Fitting a nanobody to a DUF2442 protein

This site, on a DUF2442 domain-containing protein from a Chlorobiales bacterium, mixes oily and charged side chains across helices and loops. A binder has to cover such a surface while making up for the water it strips from polar groups. Every structure and outcome here comes from computation, and none from a lab measurement.

Target: MNTSANREPLAKMVSFGEHTFNVELEDGRILCVPYSWYPRLIGASKAQLENYRLIAGGEGISWEALDEDISIDGLIQGKADGTNFARKFWQAHPEHRPNFVRDSAA

Starting nanobody: QVQLVETGGGLVQAGGSLRLSCATSGFTSSPSLAGWYRQAPGKERELVASIFGDKLLNYADSVKGRFTISRDNAKNTISLEMNSLKPDDTAVYYCNILSVTRGDEDNWGQGTQVTVSS

The two are predicted to dock like this:
């Protein structure tokens, strides 16, 4: 009997450390993710960070107040923020730029 | 819509000081990336100083120790205090503020001219 139509791991909760956030998955894995990959989160207060919701049954994490949505599939694939805000942020604060992100014109 | 007005430029002798101000009518409670940039004739625009939120700071090496960026959320202003000015600091100075909201585009105003005579 097929009990699942989707083999993607699902988030069940998020917790917040000093430099990283942790995504606990339903399969027992924990993804440790630097805030620097998603600069909008660097500027958020702890209350703003904690005000998240899981979307699509745990396929994503949403911070409506920060205009940030992160897919679990994207996290597993190692995808950082690709928006103009992120590019501008990393240009201004290069110590936070992930080493796989190239400086490019916006 | 956010309006940005740069003021405080002028002519000053080397070693002098100026304070630039950037006022905004649309400043929100959302975190923002604020910065001062400058462009001298024949050169590309360069970052001078940046502040994200209230505490994360960066400065160009050429201005460290001489310039201070600051933010006053009550007055909706971003300031650049410039001390020990050098002729090489001569440029048009622009402020730029980018909120964390998606879709924001870079917009540049007229800037404010700073001219440092020897």
């Amino acid at each position: 009997m097929n009990t699942s139509a989707n083999r993607e791991p699902l988030a069940k909760m998020v917790s917040f450390g000093e430099h990283t956030f942790n995504v606990e998955l339903e399969d027992g894995r924990i993804l440790c993710v630097p805030y620097s990959w998603y600069p909008r989160l660097i500027g958020a207060s702890k209350a703003q960070l904690e005000n998240y919701r899981l979307i699509a049954g745990g396929e994503g994490i949403s911070w409506e107040a920060l205009d940030e949505d992160i897919s679990i599939d994207g996290l597993i694939q190692g995808k950082a923020d690709g928006t103009n805000f992120a590019r501008k942020f990393w240009q201004a604060h290069p110590e936070h730029r992930p080493n796989f992100v190239r400086d490019s014109a916006a | 819509q956010v309006q940005l007005v740069e003021t405080g430029g002028g002519l000053v002798q080397a070693g002098g000081s100026l304070r630039l101000s950037c006022a905004t009518s649309g400043f929100t409670s959302s975190p923002s990336l604020a910065g001062w940039y400058r462009q001298a004739p024949g050169k590309e625009r360069e970052l001078v100083a940046s502040i994200f939120g209230d505490k994360l700071l960066n400065y160009a090496d050429s201005v460290k120790g001489r310039f201070t960026i600051s933010r006053d959320n009550a007055k909706n202003t971003i300031s650049l205090e410039m001390n020990s000015l050098k002729p090489d600091d001569t440029a048009v100075y622009y402020c730029n503020i980018l909120s964390v909201t998606r879709g924001d585009e870079d917009n540049w105003g007229q800037g404010t001219q700073v001219t440092v005579s020897s």

Residues are numbered sequentially along each chain, not by an antibody scheme. All mutations are in the nanobody.

1. How does R102Q look for binding? Unremarkable, with predicted binding unchanged. Neither arginine nor glutamine at this CDR3 position holds a steady contact with the target, so the charge seems to matter little here. The starting design stays.

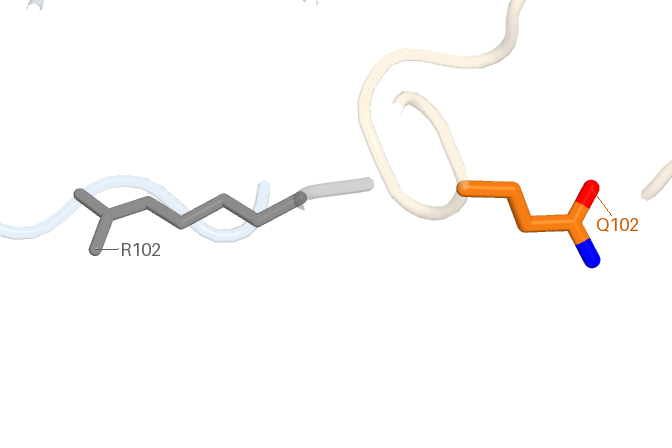
R102Q with the old binder overlaid on the new pose, coloured as in all close-ups: old side chain gray, new one orange, and target residues, when near enough to draw, blue. Here and below, any dashes link polar atoms that lie close in one sampled model; a bond that most other predictions lack is treated as absent in the text.

2. Is the V100D variant going to bind the target worse? Yes, far worse, by prediction. V100 in CDR3 nestles against the target's R40, L66 and F85, and its backbone hydrogen-bonds to R40. With aspartate, the model finds no reliable placement for the nanobody. Burying a charge beside L66 and F85 probably costs more than R40 can repay.

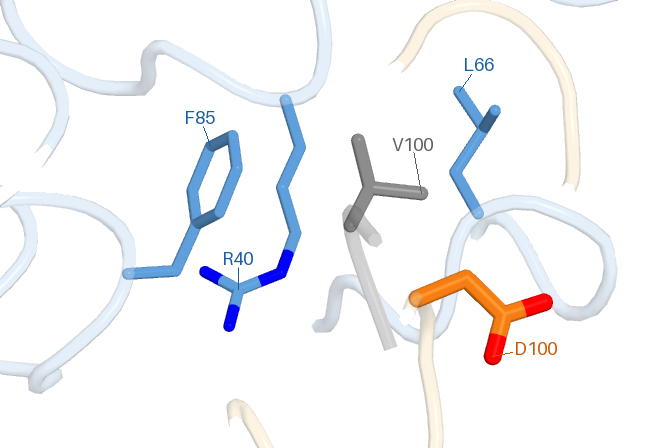
V100D overlaid on the earlier pose, with target R40, L66 and F85.

3. How does S99I fare against the starting design? It is predicted to fare worse. Serine in CDR3 just grazes the target's F85, and isoleucine makes no lasting contact. The binder's D104 settles against target N84, but V100 loses its hydrogen bond to R40, suggesting that the branched side chain disturbs the loop.

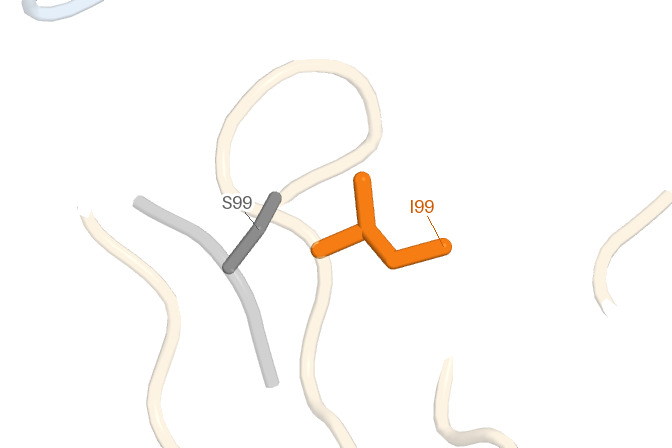
S99I, with no target residue near enough to draw.

4. What does L57D do for binding? Predicted binding deteriorates. Both side chains at this CDR2 position only brush the target's H93. The binder's S50 gains a hydrogen bond to the backbone of target A92, but L33 loses touch with A92, and D106 no longer lies snugly against target K88. The harm may be indirect.

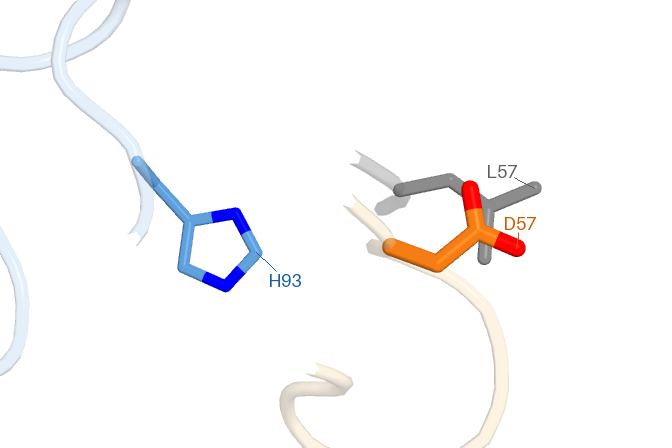
L57D beside target H93.

5. Will the V100G variant bind worse? Yes, it is expected to. Glycine only skims the target's R40 and D67, giving up valine's hydrogen bond and its fit against R40, L66 and F85. The binder's D106 also loosens against K88. Together with the aspartate result, this suggests that position 100 needs nonpolar bulk.

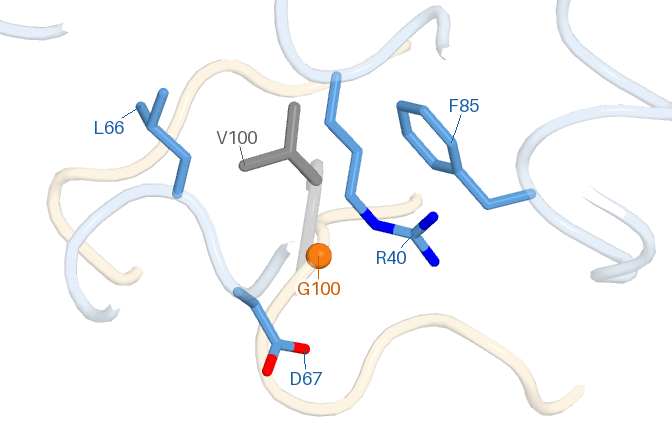
V100G with target R40, L66, D67 and F85.

6. How does T101K compare with the starting design? It fares better in the prediction and becomes the best design so far. Threonine and lysine at this CDR3 position both make only slight contact with the target's D67. A positive charge could suit that acidic neighbour, but no salt bridge appears to confirm the idea.

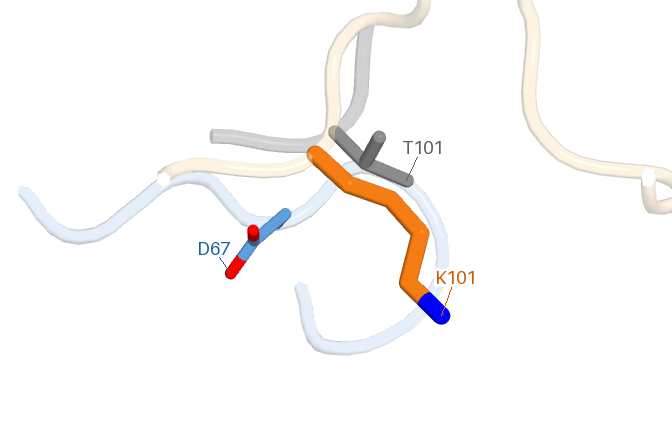
T101K near target D67.

7. How does P31L look for binding? Promising: predicted binding improves, and the mutation is carried forward with T101K. In CDR1, leucine brushes the target's A65 and L66 just as proline does. It suits those nonpolar neighbours and frees the backbone, but the contacts leave the gain unexplained.

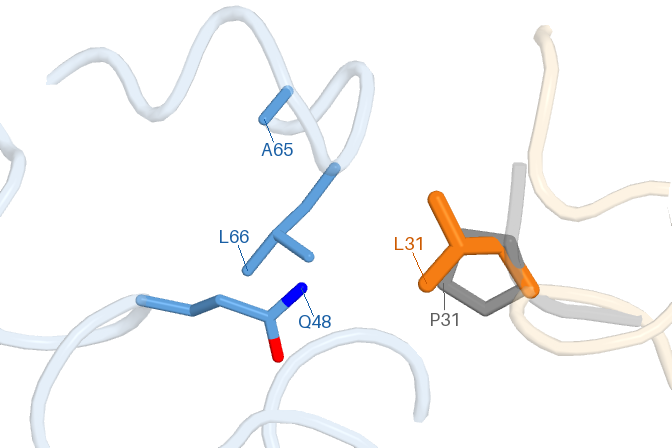
P31L with target Q48, A65 and L66.

8. Is the G103D variant going to bind worse? Yes, the model ranks it below the best design so far. Neither residue at this CDR3 position engages the target steadily. The binder's L31 moves against target L66, while L33 slips off F85 and S50 sits less closely against H93. Losing glycine's flexibility may strain this version of the loop.

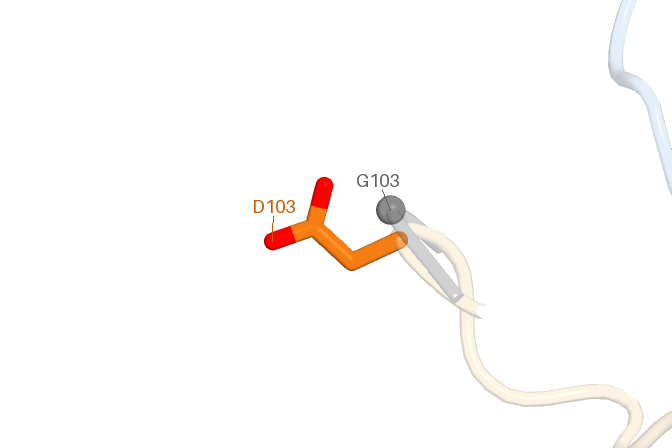
G103D, with no target residue in drawing range.

9. How does L33Q fare against the best design so far? Far worse, in the prediction. L33 in CDR1 lies against the target's F85, K88, F89 and A92. Glutamine keeps all but A92 and adds hydrogen bonds to the backbone of F85 and F89, while the binder's S50 loosens against H93. The new bonds apparently cannot pay for burying a polar amide among aromatic rings.

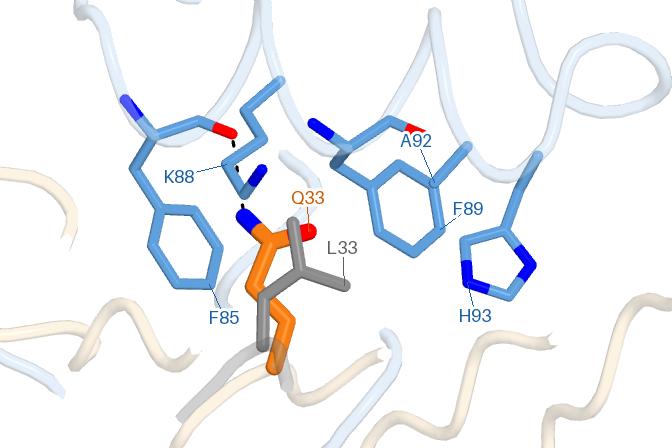
L33Q with target F85, K88, F89, A92 and H93.

10. What does S50G mean for binding? Little, with predicted binding about unchanged. Glycine in CDR2 gives up serine's hydrogen bond and close fit to the target's H93. The binder's L33 loses K88 and A92, and framework L47 also loses A92. In exchange, F52 reaches R40 and K55 hydrogen-bonds to the backbone of I42 and A44. The changes seem to cancel, and serine stays.

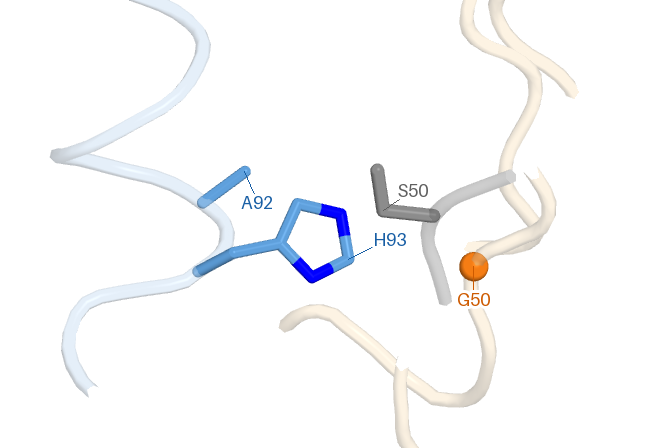
S50G beside target A92 and H93.

11. Will the N58H variant bind worse? No, it is predicted to bind better, and becomes the best design so far. Asparagine in CDR2 hydrogen-bonds to the backbone of the target's A92, whereas histidine rests against H93, and the pose shifts. The binder's L33 leaves F85, K88 and A92 to join L47 at H93, and L31 meets A44. The gain may come from this reseating as much as from the ring itself.

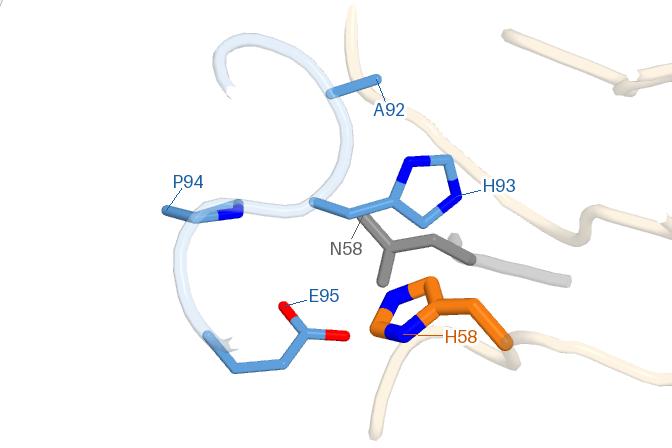
N58H with target A92, H93, P94 and E95.

12. How does F52D compare with the best design so far? It is predicted to fare far worse. The F52 ring in CDR2 spans the target's P39, R40, I42, G43, F85 and F89. With aspartate, no trustworthy binding arrangement emerges. A small, charged side chain presumably cannot fill this largely oily hollow.

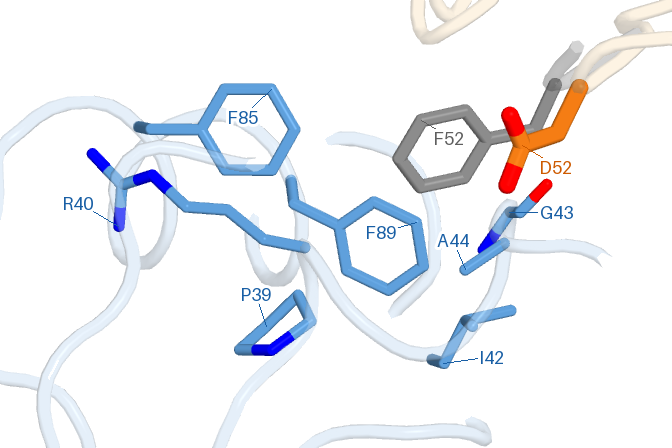
F52D overlaid on the earlier pose, with target P39, R40, I42, G43, A44, F85 and F89.

13. How does H58Y look for binding? Unremarkable, with about the same predicted binding. Tyrosine leans on the target's H93 as histidine does, so either ring appears to serve. The binder's R102 loses a salt bridge to E68 and a hydrogen bond to the D67 backbone, but also escapes the like charge of R40. Histidine is kept.

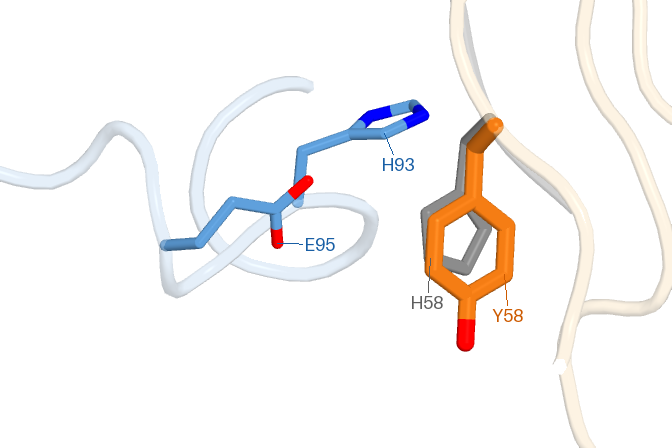
H58Y with target H93 and E95.

14. Is the S99N/R102L/E105I/D106E variant going to bind worse? Yes, far worse, according to the model. In the best design so far, R102 in CDR3 hydrogen-bonds to the target's D67 and forms salt bridges with D67 and E68, all of which leucine forfeits. E106 keeps the salt bridge to K88 without aspartate's close fit. N99 still grazes F85, and I105 loses a faint touch on K88. The binder's L31 and V100 also lose A44 and L66, respectively. No single mutation can be assigned the blame.

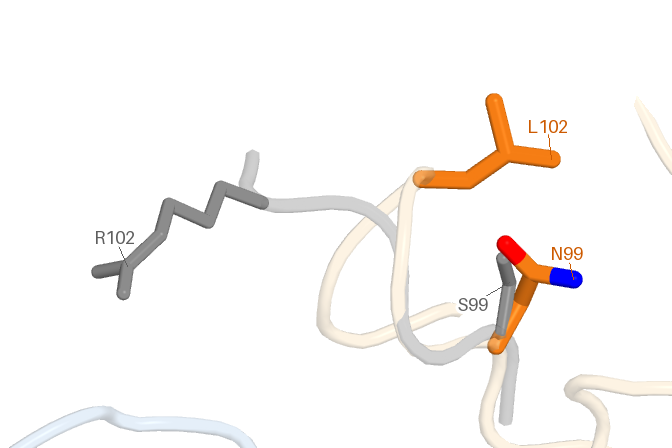
R102L and S99N, with the old binder overlaid on the new pose and no target residue near enough to draw.

15. How does S99P/K101T/G103D/D104G fare against the best design so far? It fares better in the prediction, and all four CDR3 mutations are kept. P99 still grazes the target's F85, and the restored T101 lightly meets R40, D67 and F85. Positions 103 and 104, previously without steady contacts, now hydrogen-bond through their backbones to N84 and K88. The binder's R102 settles against T83 and pairs backbone to backbone with N84 and F85, though its bond to the D67 backbone goes, as does V100's to R40. Since G103D hurts on its own earlier, the benefit probably lies in the loop's combined shape.

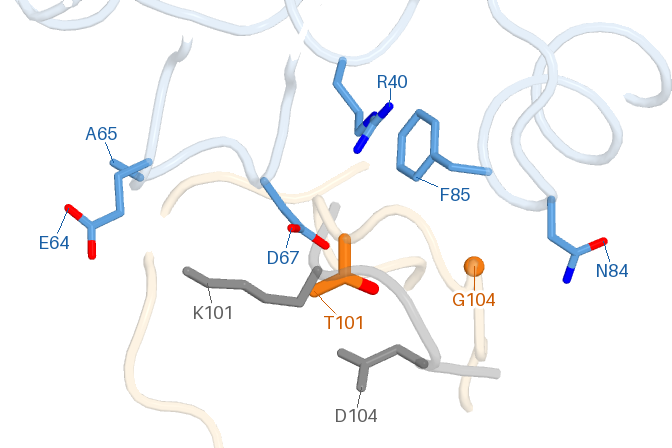
K101T and D104G with target R40, E64, A65, D67, N84 and F85.

16. What does L33N/K55S/L98R/D103P do for binding? Predicted binding deteriorates sharply, and the model cannot place the nanobody with any certainty. Beforehand, L33 covers the target's F89 and H93, L98 covers F85 and K88, K55 hydrogen-bonds to the I42 backbone, and D103's backbone bonds to N84. Polar replacements for the leucines, a positive charge beside K88 and proline's missing backbone NH could each contribute, but their effects cannot be separated.

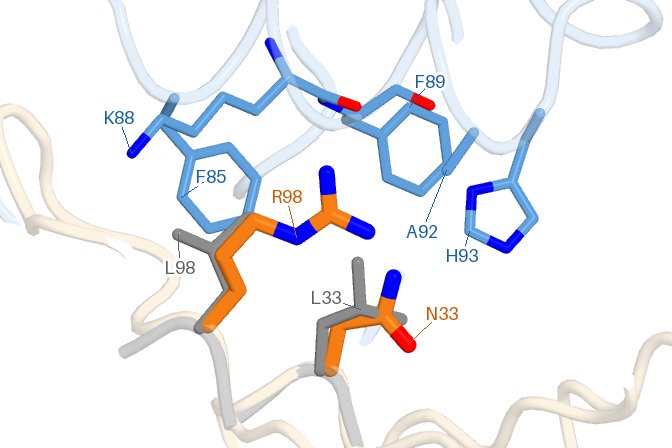
L98R and L33N overlaid on the earlier pose, with target F85, K88, F89, A92 and H93.

The best design overall is variant 15, which carries P31L/N58H/S99P/G103D/D104G relative to the start. It is predicted to bind far better, with a confidently modelled interface.

Final nanobody: QVQLVETGGGLVQAGGSLRLSCATSGFTSSLSLAGWYRQAPGKERELVASIFGDKLLHYADSVKGRFTISRDNAKNTISLEMNSLKPDDTAVYYCNILPVTRDGEDNWGQGTQVTVSS

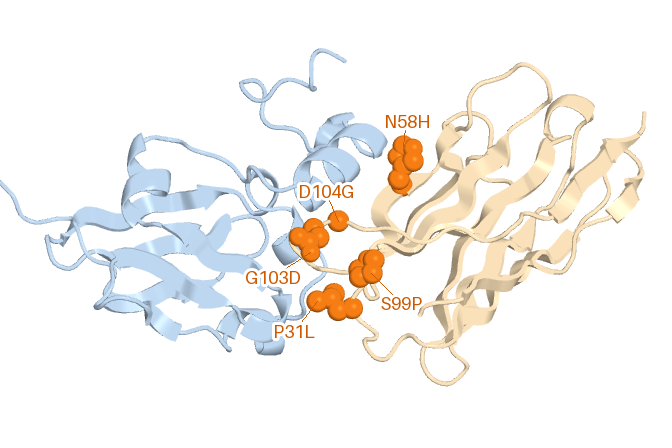
The final complex, with the target pale blue, the binder pale orange and side chains that differ from the start as orange spheres.

The predictions favor a nonpolar core over the target's F85 and F89: an aromatic ring at binder position 52, leucine at 33 and a compact hydrophobic side chain at 100, which also reaches R40 and L66. L98 adds cover, though it is never tested alone. Near the target's H93, they favor a ring at 58, either histidine or tyrosine, and keeping leucine at 57. Leucine is also preferred to proline at 31.

Around that core, the favored CDR3 offers backbone hydrogen bonds to the target's D67, N84, F85 and K88, with D106 forming a salt bridge to K88. The changes to avoid are charge at 52, 57 or 100, a polar amide at 33 and an empty space at 100. Extra hydrogen bonds do not appear to make up for lost nonpolar fit, and CDR3 mutations are best judged in the context of the whole loop.